Minibinder mutations against a Hyphomicrobiales DUF1289 domain-containing protein

This site on the DUF1289 domain-containing protein from Hyphomicrobiales mixes oily and charged surfaces. A binder has to cover a phenylalanine and several aliphatic side chains, spread over helix and loops, while accommodating lysine, arginine and aspartate residues that need water or a polar partner.

Target sequence: MTVSPIWADAPSPCVDVCKYKRAGRCVGCMMTKMEKDSFPRSGSAEAKKGFFDGLMERLRSEHKNPAFWAIAYRRKCEREGVPCPLDEEEGAA

Starting minibinder, 81 residues: SKLMKATFDGMVSIMREIYPDEFEKKFKKYRKGYSKFIAKARAIKEIAEENPDMPDYFRELAQEMLDIIKKNGLTAAELYN

Computed backbone of the complex, before any changes:
């Protein structure tokens, strides 16, 4: 399985809300503090995509709608001057 | 649109979870003169302005929603269609 190189530059899923509430999870990105701290900032594209896939699968299994997070994350990527990996992976059509 | 509604509802939910008392206070204040959607957006914008450590996109998105509703005269029902 080949991971797009766009993921190598993917910033953390954190969208700078950083307020931890129910189950120790951030209100904005749904990561726990431990998950946020474990994001592989200097990791490979594969490591970063794997991290995102795990987070998205958990949100899906918990019936969470990531619509707002995705908008906030796209704006984070624009602000940081990197391409948003969500558009490459989800915008196949 | 459905995406716009989901995005706005998510933003409101976040604000109610972080600033529950301030959100409700400002919402009630604005509800006296504005529709439910406009009152929520104004409350969010004001909270974001008062809390500069919050990301700028909260203020920006709240303002974008106000601009769309104001310019097009949308009701809650029209916004969700």
């Amino acid at each position: 399985m080949t991971v797009s190189p766009i993921w190598a530059d993917a910033p953390s899923p954190c969208v700078d809300v950083c307020k931890y509430k129910r189950a120790g999870r951030c209100v904005g990105c749904m990561m726990t503090k431990m998950e946020k701290d474990s994001f592989p900032r200097s990791g490979s594209a594969e490591a970063k995509k794997g991290f995102f896939d795990g987070l998205m699968e958990r949100l899906r299994s918990e019936h969470k709608n990531p619509a707002f997070w995705a908008i906030a994350y796209r704006r984070k990527c624009e602000r940081e001057g990197v391409p948003c990996p969500l558009d490459e992976e989800e915008g196949a059509a | 649109s459905k995406l716009m509604k989901a995005t706005f509802d998510g933003m409101v939910s976040i604000m109610r979870e972080i600033y529950p008392d301030e959100f409700e206070k400002k919402f009630k204040k604005y509800r006296k003169g504005y529709s439910k959607f406009i009152a929520k957006a104004r409350a969010i914008k004001e909270i974001a302005e008062e809390n500069p450590d919050m990301p700028d996109y909260f203020r920006e998105l709240a303002q974008e929603m106000l601009d769309i509703i104001k310019k097009n005269g949308l009701t809650a029902a029209e916004l969700y269609n």

The binder meets the target through helix 1, helix 4 and the loop before helix 4. All structures and outcomes here come from prediction rather than measurement. Each candidate carries mutations in the binder and is compared with the reference, the best design up to that point.

Candidate 1. D56P replaces a helix 4 aspartate that has no lasting contact with the target. Per the model, D56P probably leaves recognition of the target intact, and the starting design remains the reference. The proline also stays clear of the target, although its neighbour P55 gains contact with target V17. Proline is often tolerated near the start of a helix, which may apply here.

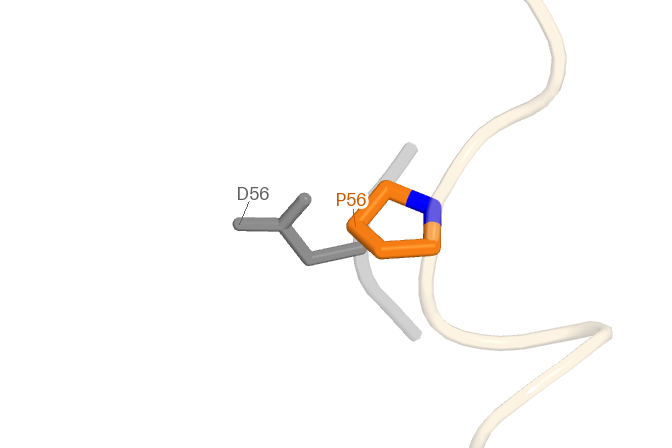
D56P, with no target residue near enough to draw; close-ups show the old side chain in gray, the new one in orange and target residues in blue. Here and below, any dashes link polar atoms that lie close in one sampled model; the text follows the consensus of the predictions, so the two can differ.

Candidate 2. G10Y/F58Y changes a helix 1 glycine that grazes target F68 and a helix 4 phenylalanine that rests on target V17 and F68. With both mutations in place, the target is predicted to be engaged far worse than by the reference. No reliable binding pose emerges, so the new contacts are unknown. Crowding around target F68 or burial of a hydroxyl could be responsible, but neither mutation can be singled out.

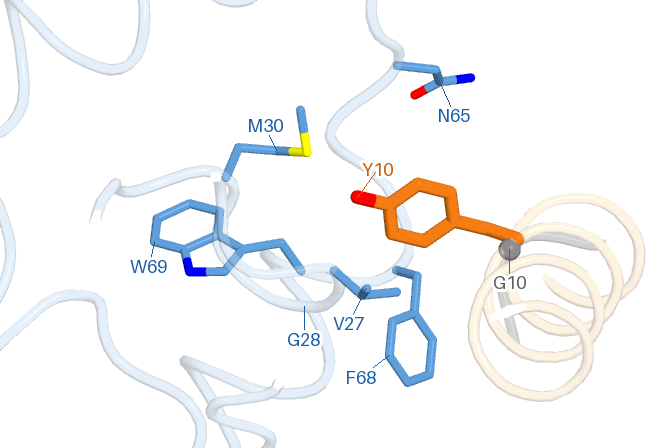
G10Y laid onto the reference pose, with target V27, G28, M30, N65, F68 and W69.

Candidate 3. E64L replaces a helix 4 glutamate that forms a salt bridge with target R75. Taken alone, the E64L variant is predicted to bind about as tightly as the reference, and it is not kept. The leucine finds no steady partner, and binder L61 also loses contact with target R75. The bridge seems to contribute little, as is common for ion pairs that compete with water.

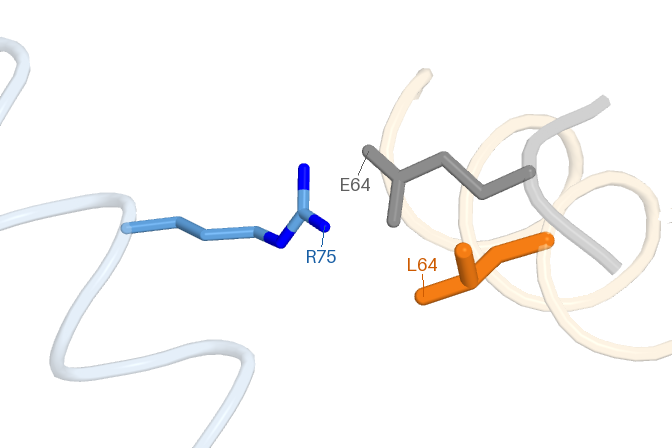
E64L beside target R75.

Candidate 4. F58V puts a small branched side chain in place of the ring lying against target V17 and F68. Per the model, F58V probably enhances recognition of the target, and it becomes the reference. The valine only brushes target F68. Binder E17 gains a salt bridge to target K64, while binder E60 loses its bridge to target R75. Since direct contact at position 58 shrinks, the benefit may come from letting the surrounding surfaces settle together more easily.

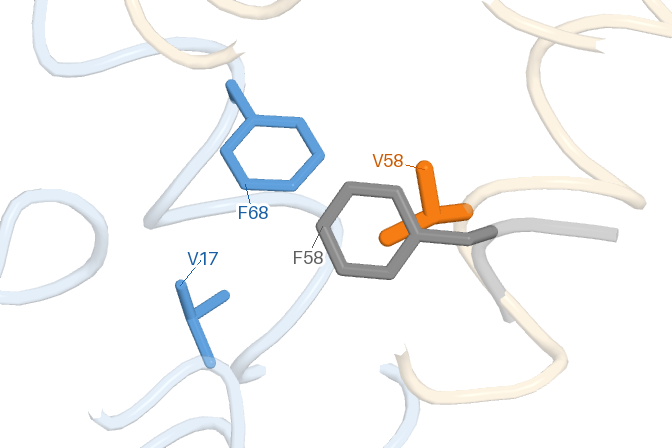
F58V with target V17 and F68.

Candidate 5. T7V/Y57V changes a helix 1 threonine, now touching target I71, and a helix 4 tyrosine that contacts target V15, F68 and A72 and hydrogen-bonds to the V15 backbone. With the pair in place, the target is predicted to be engaged better than by the reference, and both mutations are carried forward. Binder V7 meets target A67 and I71, while V57 keeps target F68 and A72. Binder V58 settles onto target F68, and the bridge from E17 to target K64 disappears. Closer nonpolar packing plausibly outweighs the lost polar contacts, though this candidate cannot divide the credit.

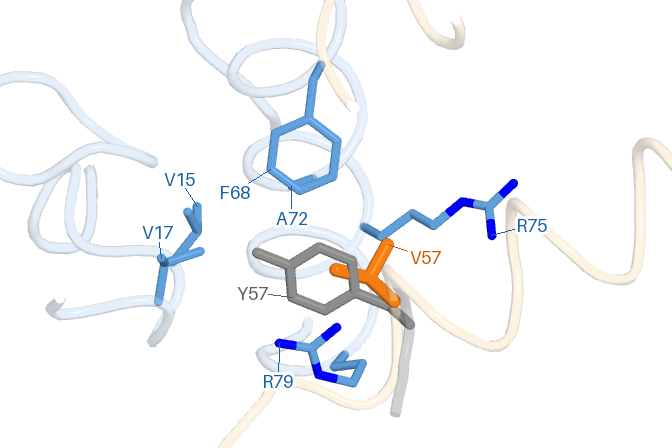
Y57V with target V15, V17, F68, A72, R75 and R79.

Candidate 6. P55S/V57I alters the loop proline that sits against target D16 and V17, and the valine on target F68 and A72. This variant is expected to bind far less tightly than the reference. The serine hydrogen-bonds to the backbone of target V15 and keeps D16 but loses V17. The isoleucine lies against target A72, K76 and R79, and neither it nor binder V58 now rests on target F68. Binder E60 pairs with target R79, and L61 reaches target A72. Helix 4 appears to shift away from its earlier seat, which either mutation could cause.

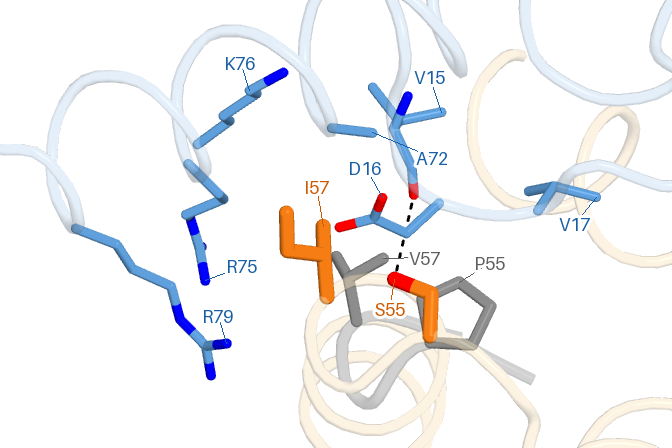
P55S/V57I with target V15, D16, V17, A72, R75, K76 and R79.

Candidate 7. Y19F/M54L changes two binder loop residues near target K19: the tyrosine skims it and the methionine lies against it. Per the model, the pair probably impairs recognition of the target. Neither new residue holds a target contact, and binder D53 loses its salt bridge to target K19. A looser hold on that lysine is the likely cost, with each mutation's share unresolved.

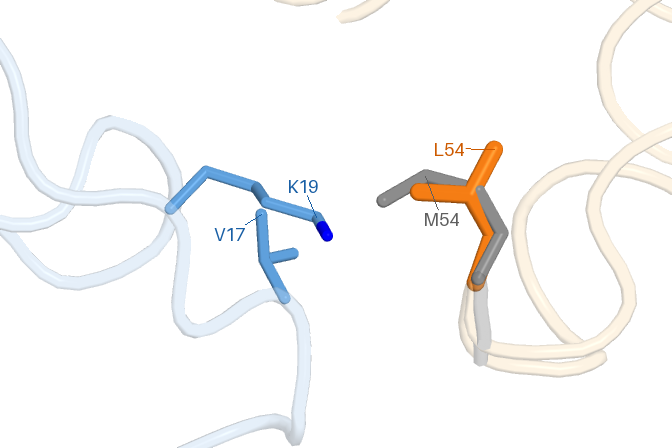
M54L with target V17 and K19.

Candidate 8. D56P is now made in the reference carrying T7V/Y57V/F58V, where the aspartate still has no steady target partner. With D56P in place, the modelled binder engages the target worse than the reference does. The proline makes no lasting contact itself, but binder D53, P55 and V57 let go of target K19, D16 and F68, respectively. Binder E17, P55 and V58 instead gain target K64, K19 and V17. Set beside candidate 1, this suggests that the cost of a rigid backbone here depends on the neighbouring residues, now two valines.

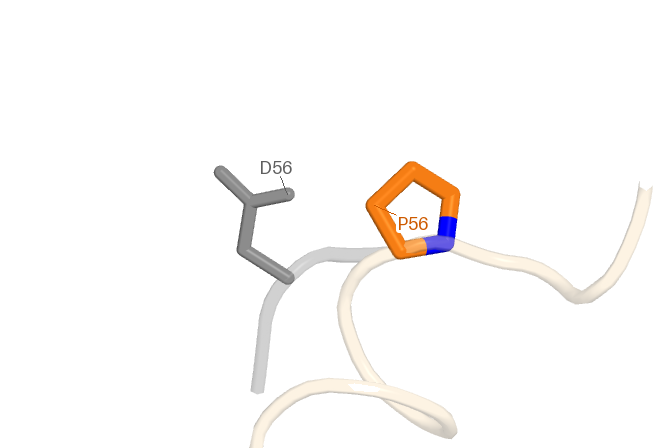
D56P, with no target residue within drawing range.

Candidate 9. I14M replaces a helix 1 isoleucine that contacts target V27 and F68. Taken alone, the I14M variant is predicted to bind more tightly than the reference, and it takes over that role. The methionine keeps both contacts and adds target V17. Its longer, flexible chain probably reaches a part of the hydrophobic patch that the branched isoleucine cannot.

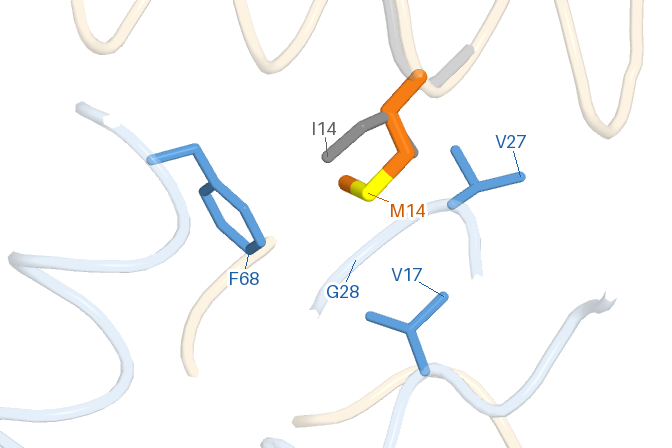
I14M with target V17, V27, G28 and F68.

Candidate 10. V57Y restores the starting tyrosine where valine touches target F68 and A72. Per the model, V57Y probably impairs recognition of the target, so valine stays. The tyrosine keeps both contacts and recovers its packing and backbone hydrogen bond with target V15. However, binder P55 comes off target V17, and V58 comes off target F68. The large ring seems to make its own contacts at its neighbours' expense, which supports a role for Y57V in candidate 5.

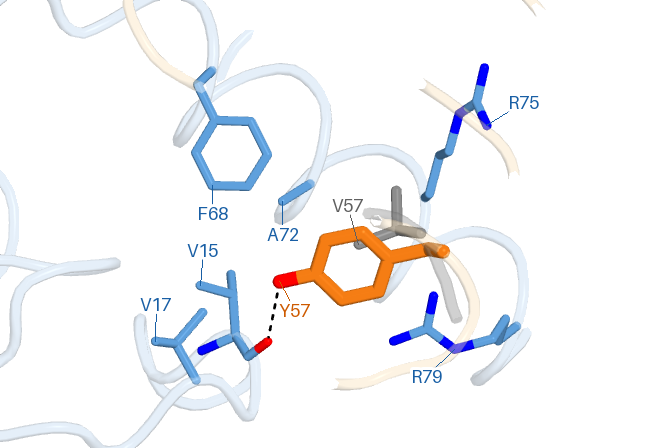
V57Y with target V15, V17, F68, A72, R75 and R79.

Candidate 11. D53F/L61Y replaces the loop aspartate paired with target K19 and a helix 4 leucine that spans target F68, I71 and R75. With both aromatics in place, computed engagement of the target is worse than for the reference. The phenylalanine only grazes target D16, and the tyrosine retains just target F68. Binder V7 gains target F68, and V57 gains target R75. The missing salt bridge, the narrower coverage at position 61, or both may explain the decline.

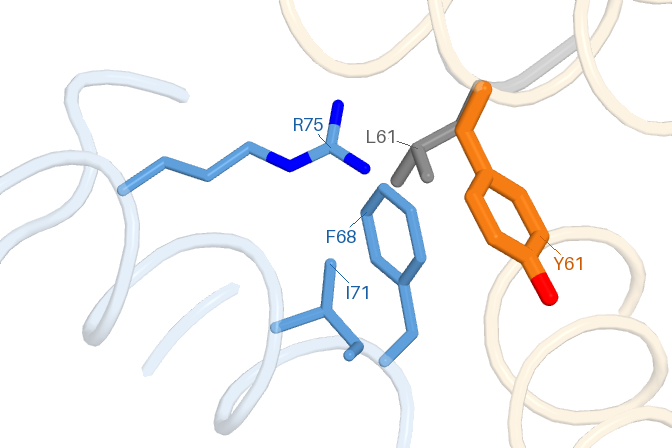
L61Y with target F68, I71 and R75.

Candidate 12. V7T returns threonine to the position where valine contacts target A67 and I71. Taken alone, the V7T variant may well bind as tightly as the reference, according to the prediction, and valine is retained. The similarly shaped threonine keeps target I71 but loses A67. That contact appears dispensable, which further points to Y57V as the main contributor in candidate 5.

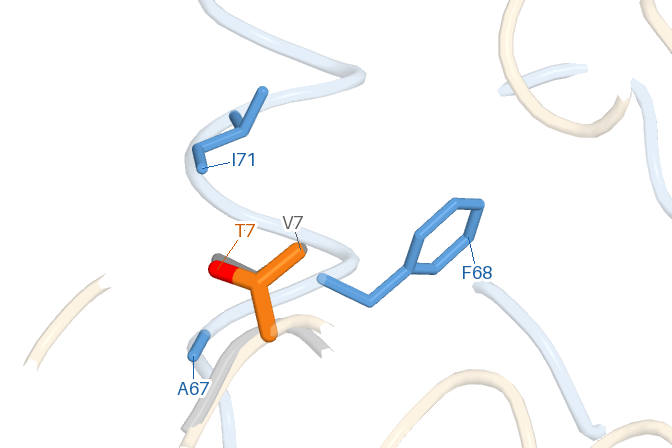
V7T with target A67, F68 and I71.

Candidate 13. D53L/E64Y removes two carboxylates, which form salt bridges with target K19 and R75, respectively. Per the model, the pair probably impairs recognition of the target severely. The leucine makes glancing contact with target D16, the tyrosine has no steady partner, and binder L61 loses target R75. Binder V57 and E60 pick up that arginine, and V7 reaches target F68. Since candidate 3 tolerates losing the E64 bridge, suspicion falls on position 53, although a bulky tyrosine at 64 may carry its own cost.

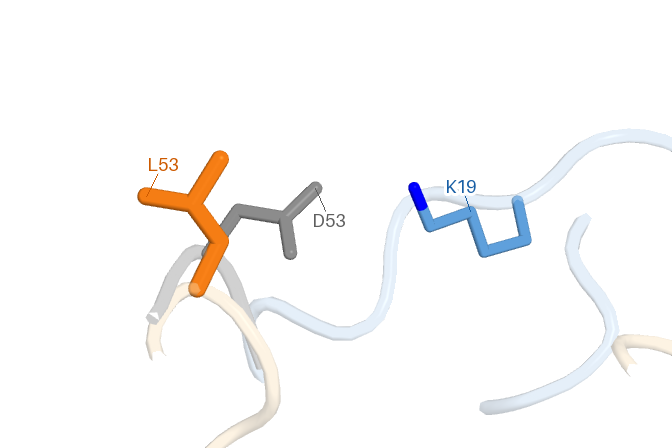
D53L beside target K19.

Candidate 14. I18W enlarges a helix 1 isoleucine that lies against target K19 and V27. With I18W in place, the target is predicted to be engaged worse than by the reference. The tryptophan keeps both contacts and adds target V17, while binder E60 pairs with target R75. However, binder M14 loses target V17, and the bridge from D53 to target K19 breaks. The indole probably takes up space that its neighbours use to better effect.

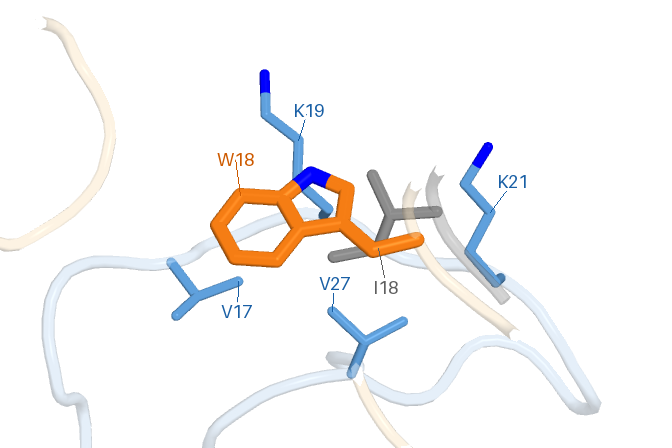
I18W with target V17, K19, K21 and V27.

Candidate 15. E17D shortens a helix 1 glutamate that rests on target K21 and V27. Taken alone, the E17D variant is expected to bind about as tightly as the reference, which stays unchanged. The aspartate preserves the charge and the contact with target V27 but no longer reaches K21. Packing against that lysine therefore seems to matter little.

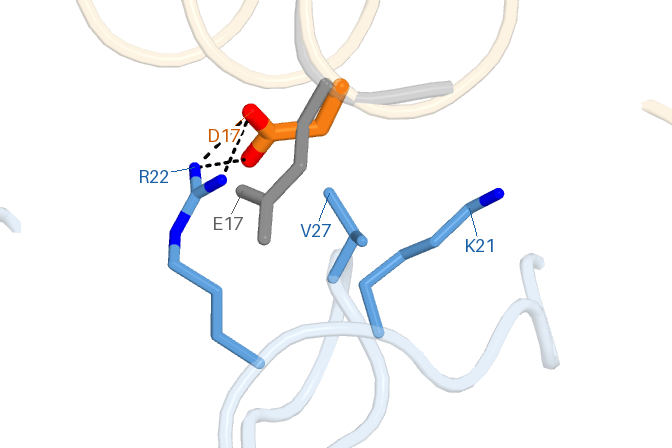
E17D with target K21, R22 and V27.

Candidate 16. I18T/V58L changes the isoleucine on target K19 and V27 and the valine on target F68. Per the model, the pair probably weakens recognition of the target by a wide margin. The threonine keeps only target K19, and the leucine still meets target F68. Binder M54 gains target V17, while V57 and E60 gain target R75. Lost nonpolar cover over target V27 and renewed bulk at binder position 58 are both plausible causes, but neither is tested separately.

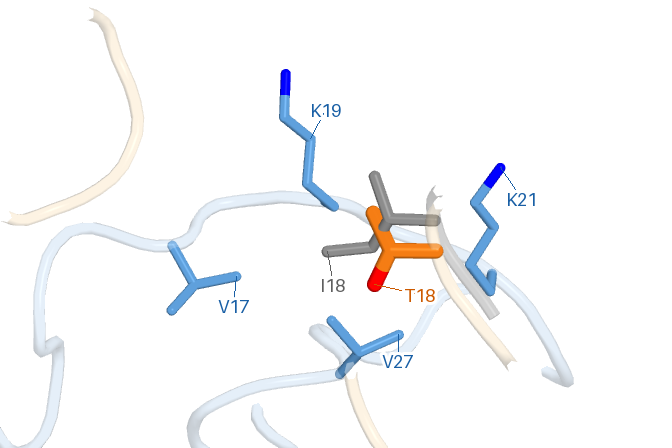
I18T with target V17, K19, K21 and V27.

Candidate 17. D53W replaces the loop aspartate that bridges to target K19. With D53W in place, predicted engagement of the target is worse than for the reference. The tryptophan merely brushes target D16 and K19, and binder E60 gains a bridge to target R75. This single mutation suggests that a hydrophobic group is a poor substitute for the charge pair, in line with candidates 11 and 13.

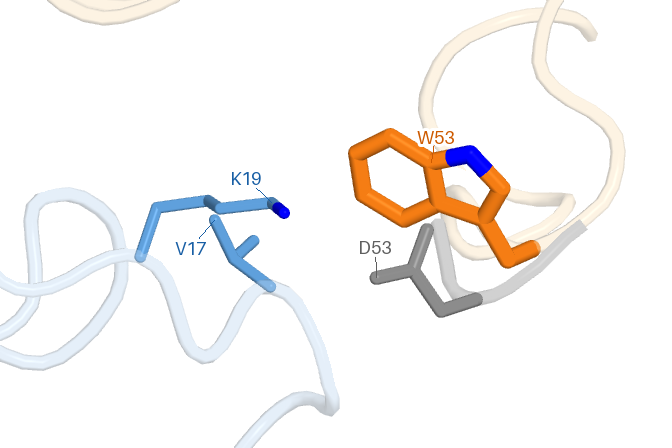
D53W with target V17 and K19.

Candidate 18. P55K replaces the loop proline seated on target D16 and V17. Taken alone, the P55K variant is predicted to bind far less tightly than the reference. The lysine forms no lasting contact, even with the acidic target D16, and binder V57 loses target F68. Proline probably supplies both a compact packing surface and a loop shape that positions helix 4, a reading that also fits candidate 6.

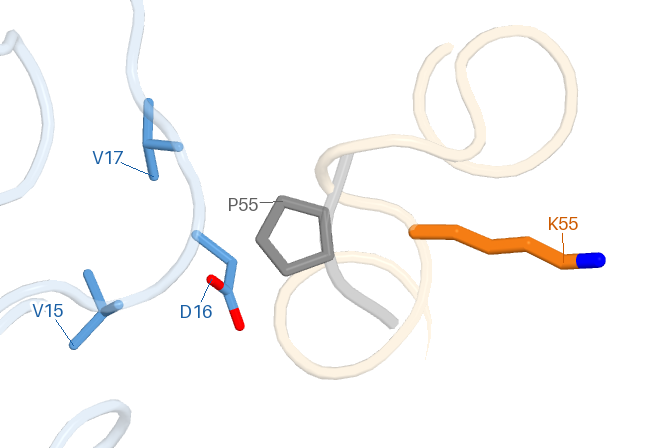
P55K with target V15, D16 and V17.

The best design overall is candidate 9, which carries T7V/I14M/Y57V/F58V. It ranks far above the starting design in the predictions, and its interface is modelled with confidence.

Final sequence: SKLMKAVFDGMVSMMREIYPDEFEKKFKKYRKGYSKFIAKARAIKEIAEENPDMPDVVRELAQEMLDIIKKNGLTAAELYN

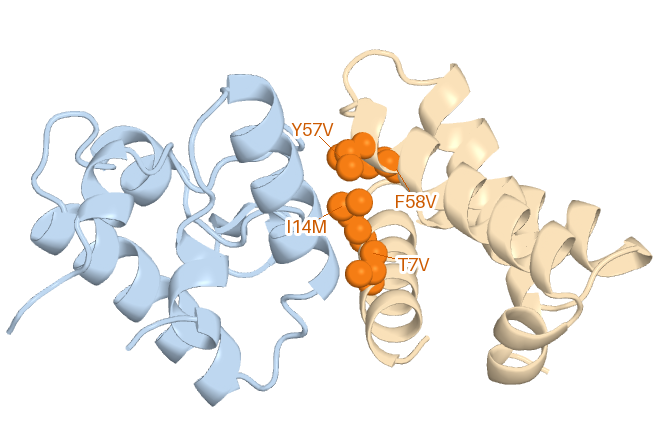
The final complex, with the target in pale blue, the binder in pale orange and the side chains that differ from the start as orange spheres.

Against this target, the predictions favor a closely fitted, nonaromatic surface around target F68, supplied by binder M11, M14, V57, V58 and L61. Small valines suit positions 57 and 58 better than the starting rings, even at the price of a hydrogen bond. A flexible methionine at 14 extends the cover to target V17. Medium aliphatic residues remain the best supported choices at 18, over target K19 and V27, and at 61, over target F68, I71 and R75, although position 61 is never varied alone.

In the binder loop, the predictions favor proline at 55 against target D16 and V17, and aspartate at 53 paired with target K19. Binder positions 7, 17 and 64 are more forgiving, accepting threonine, aspartate and leucine, respectively. The changes to avoid are large rings at 18, 57 or 58, hydrophobic replacements for D53, loss of P55, and proline at 56 beside the two valines. An added contact, such as the bridge from binder E60 to target R75, is not predicted to make up for disturbing the central packing or the loop.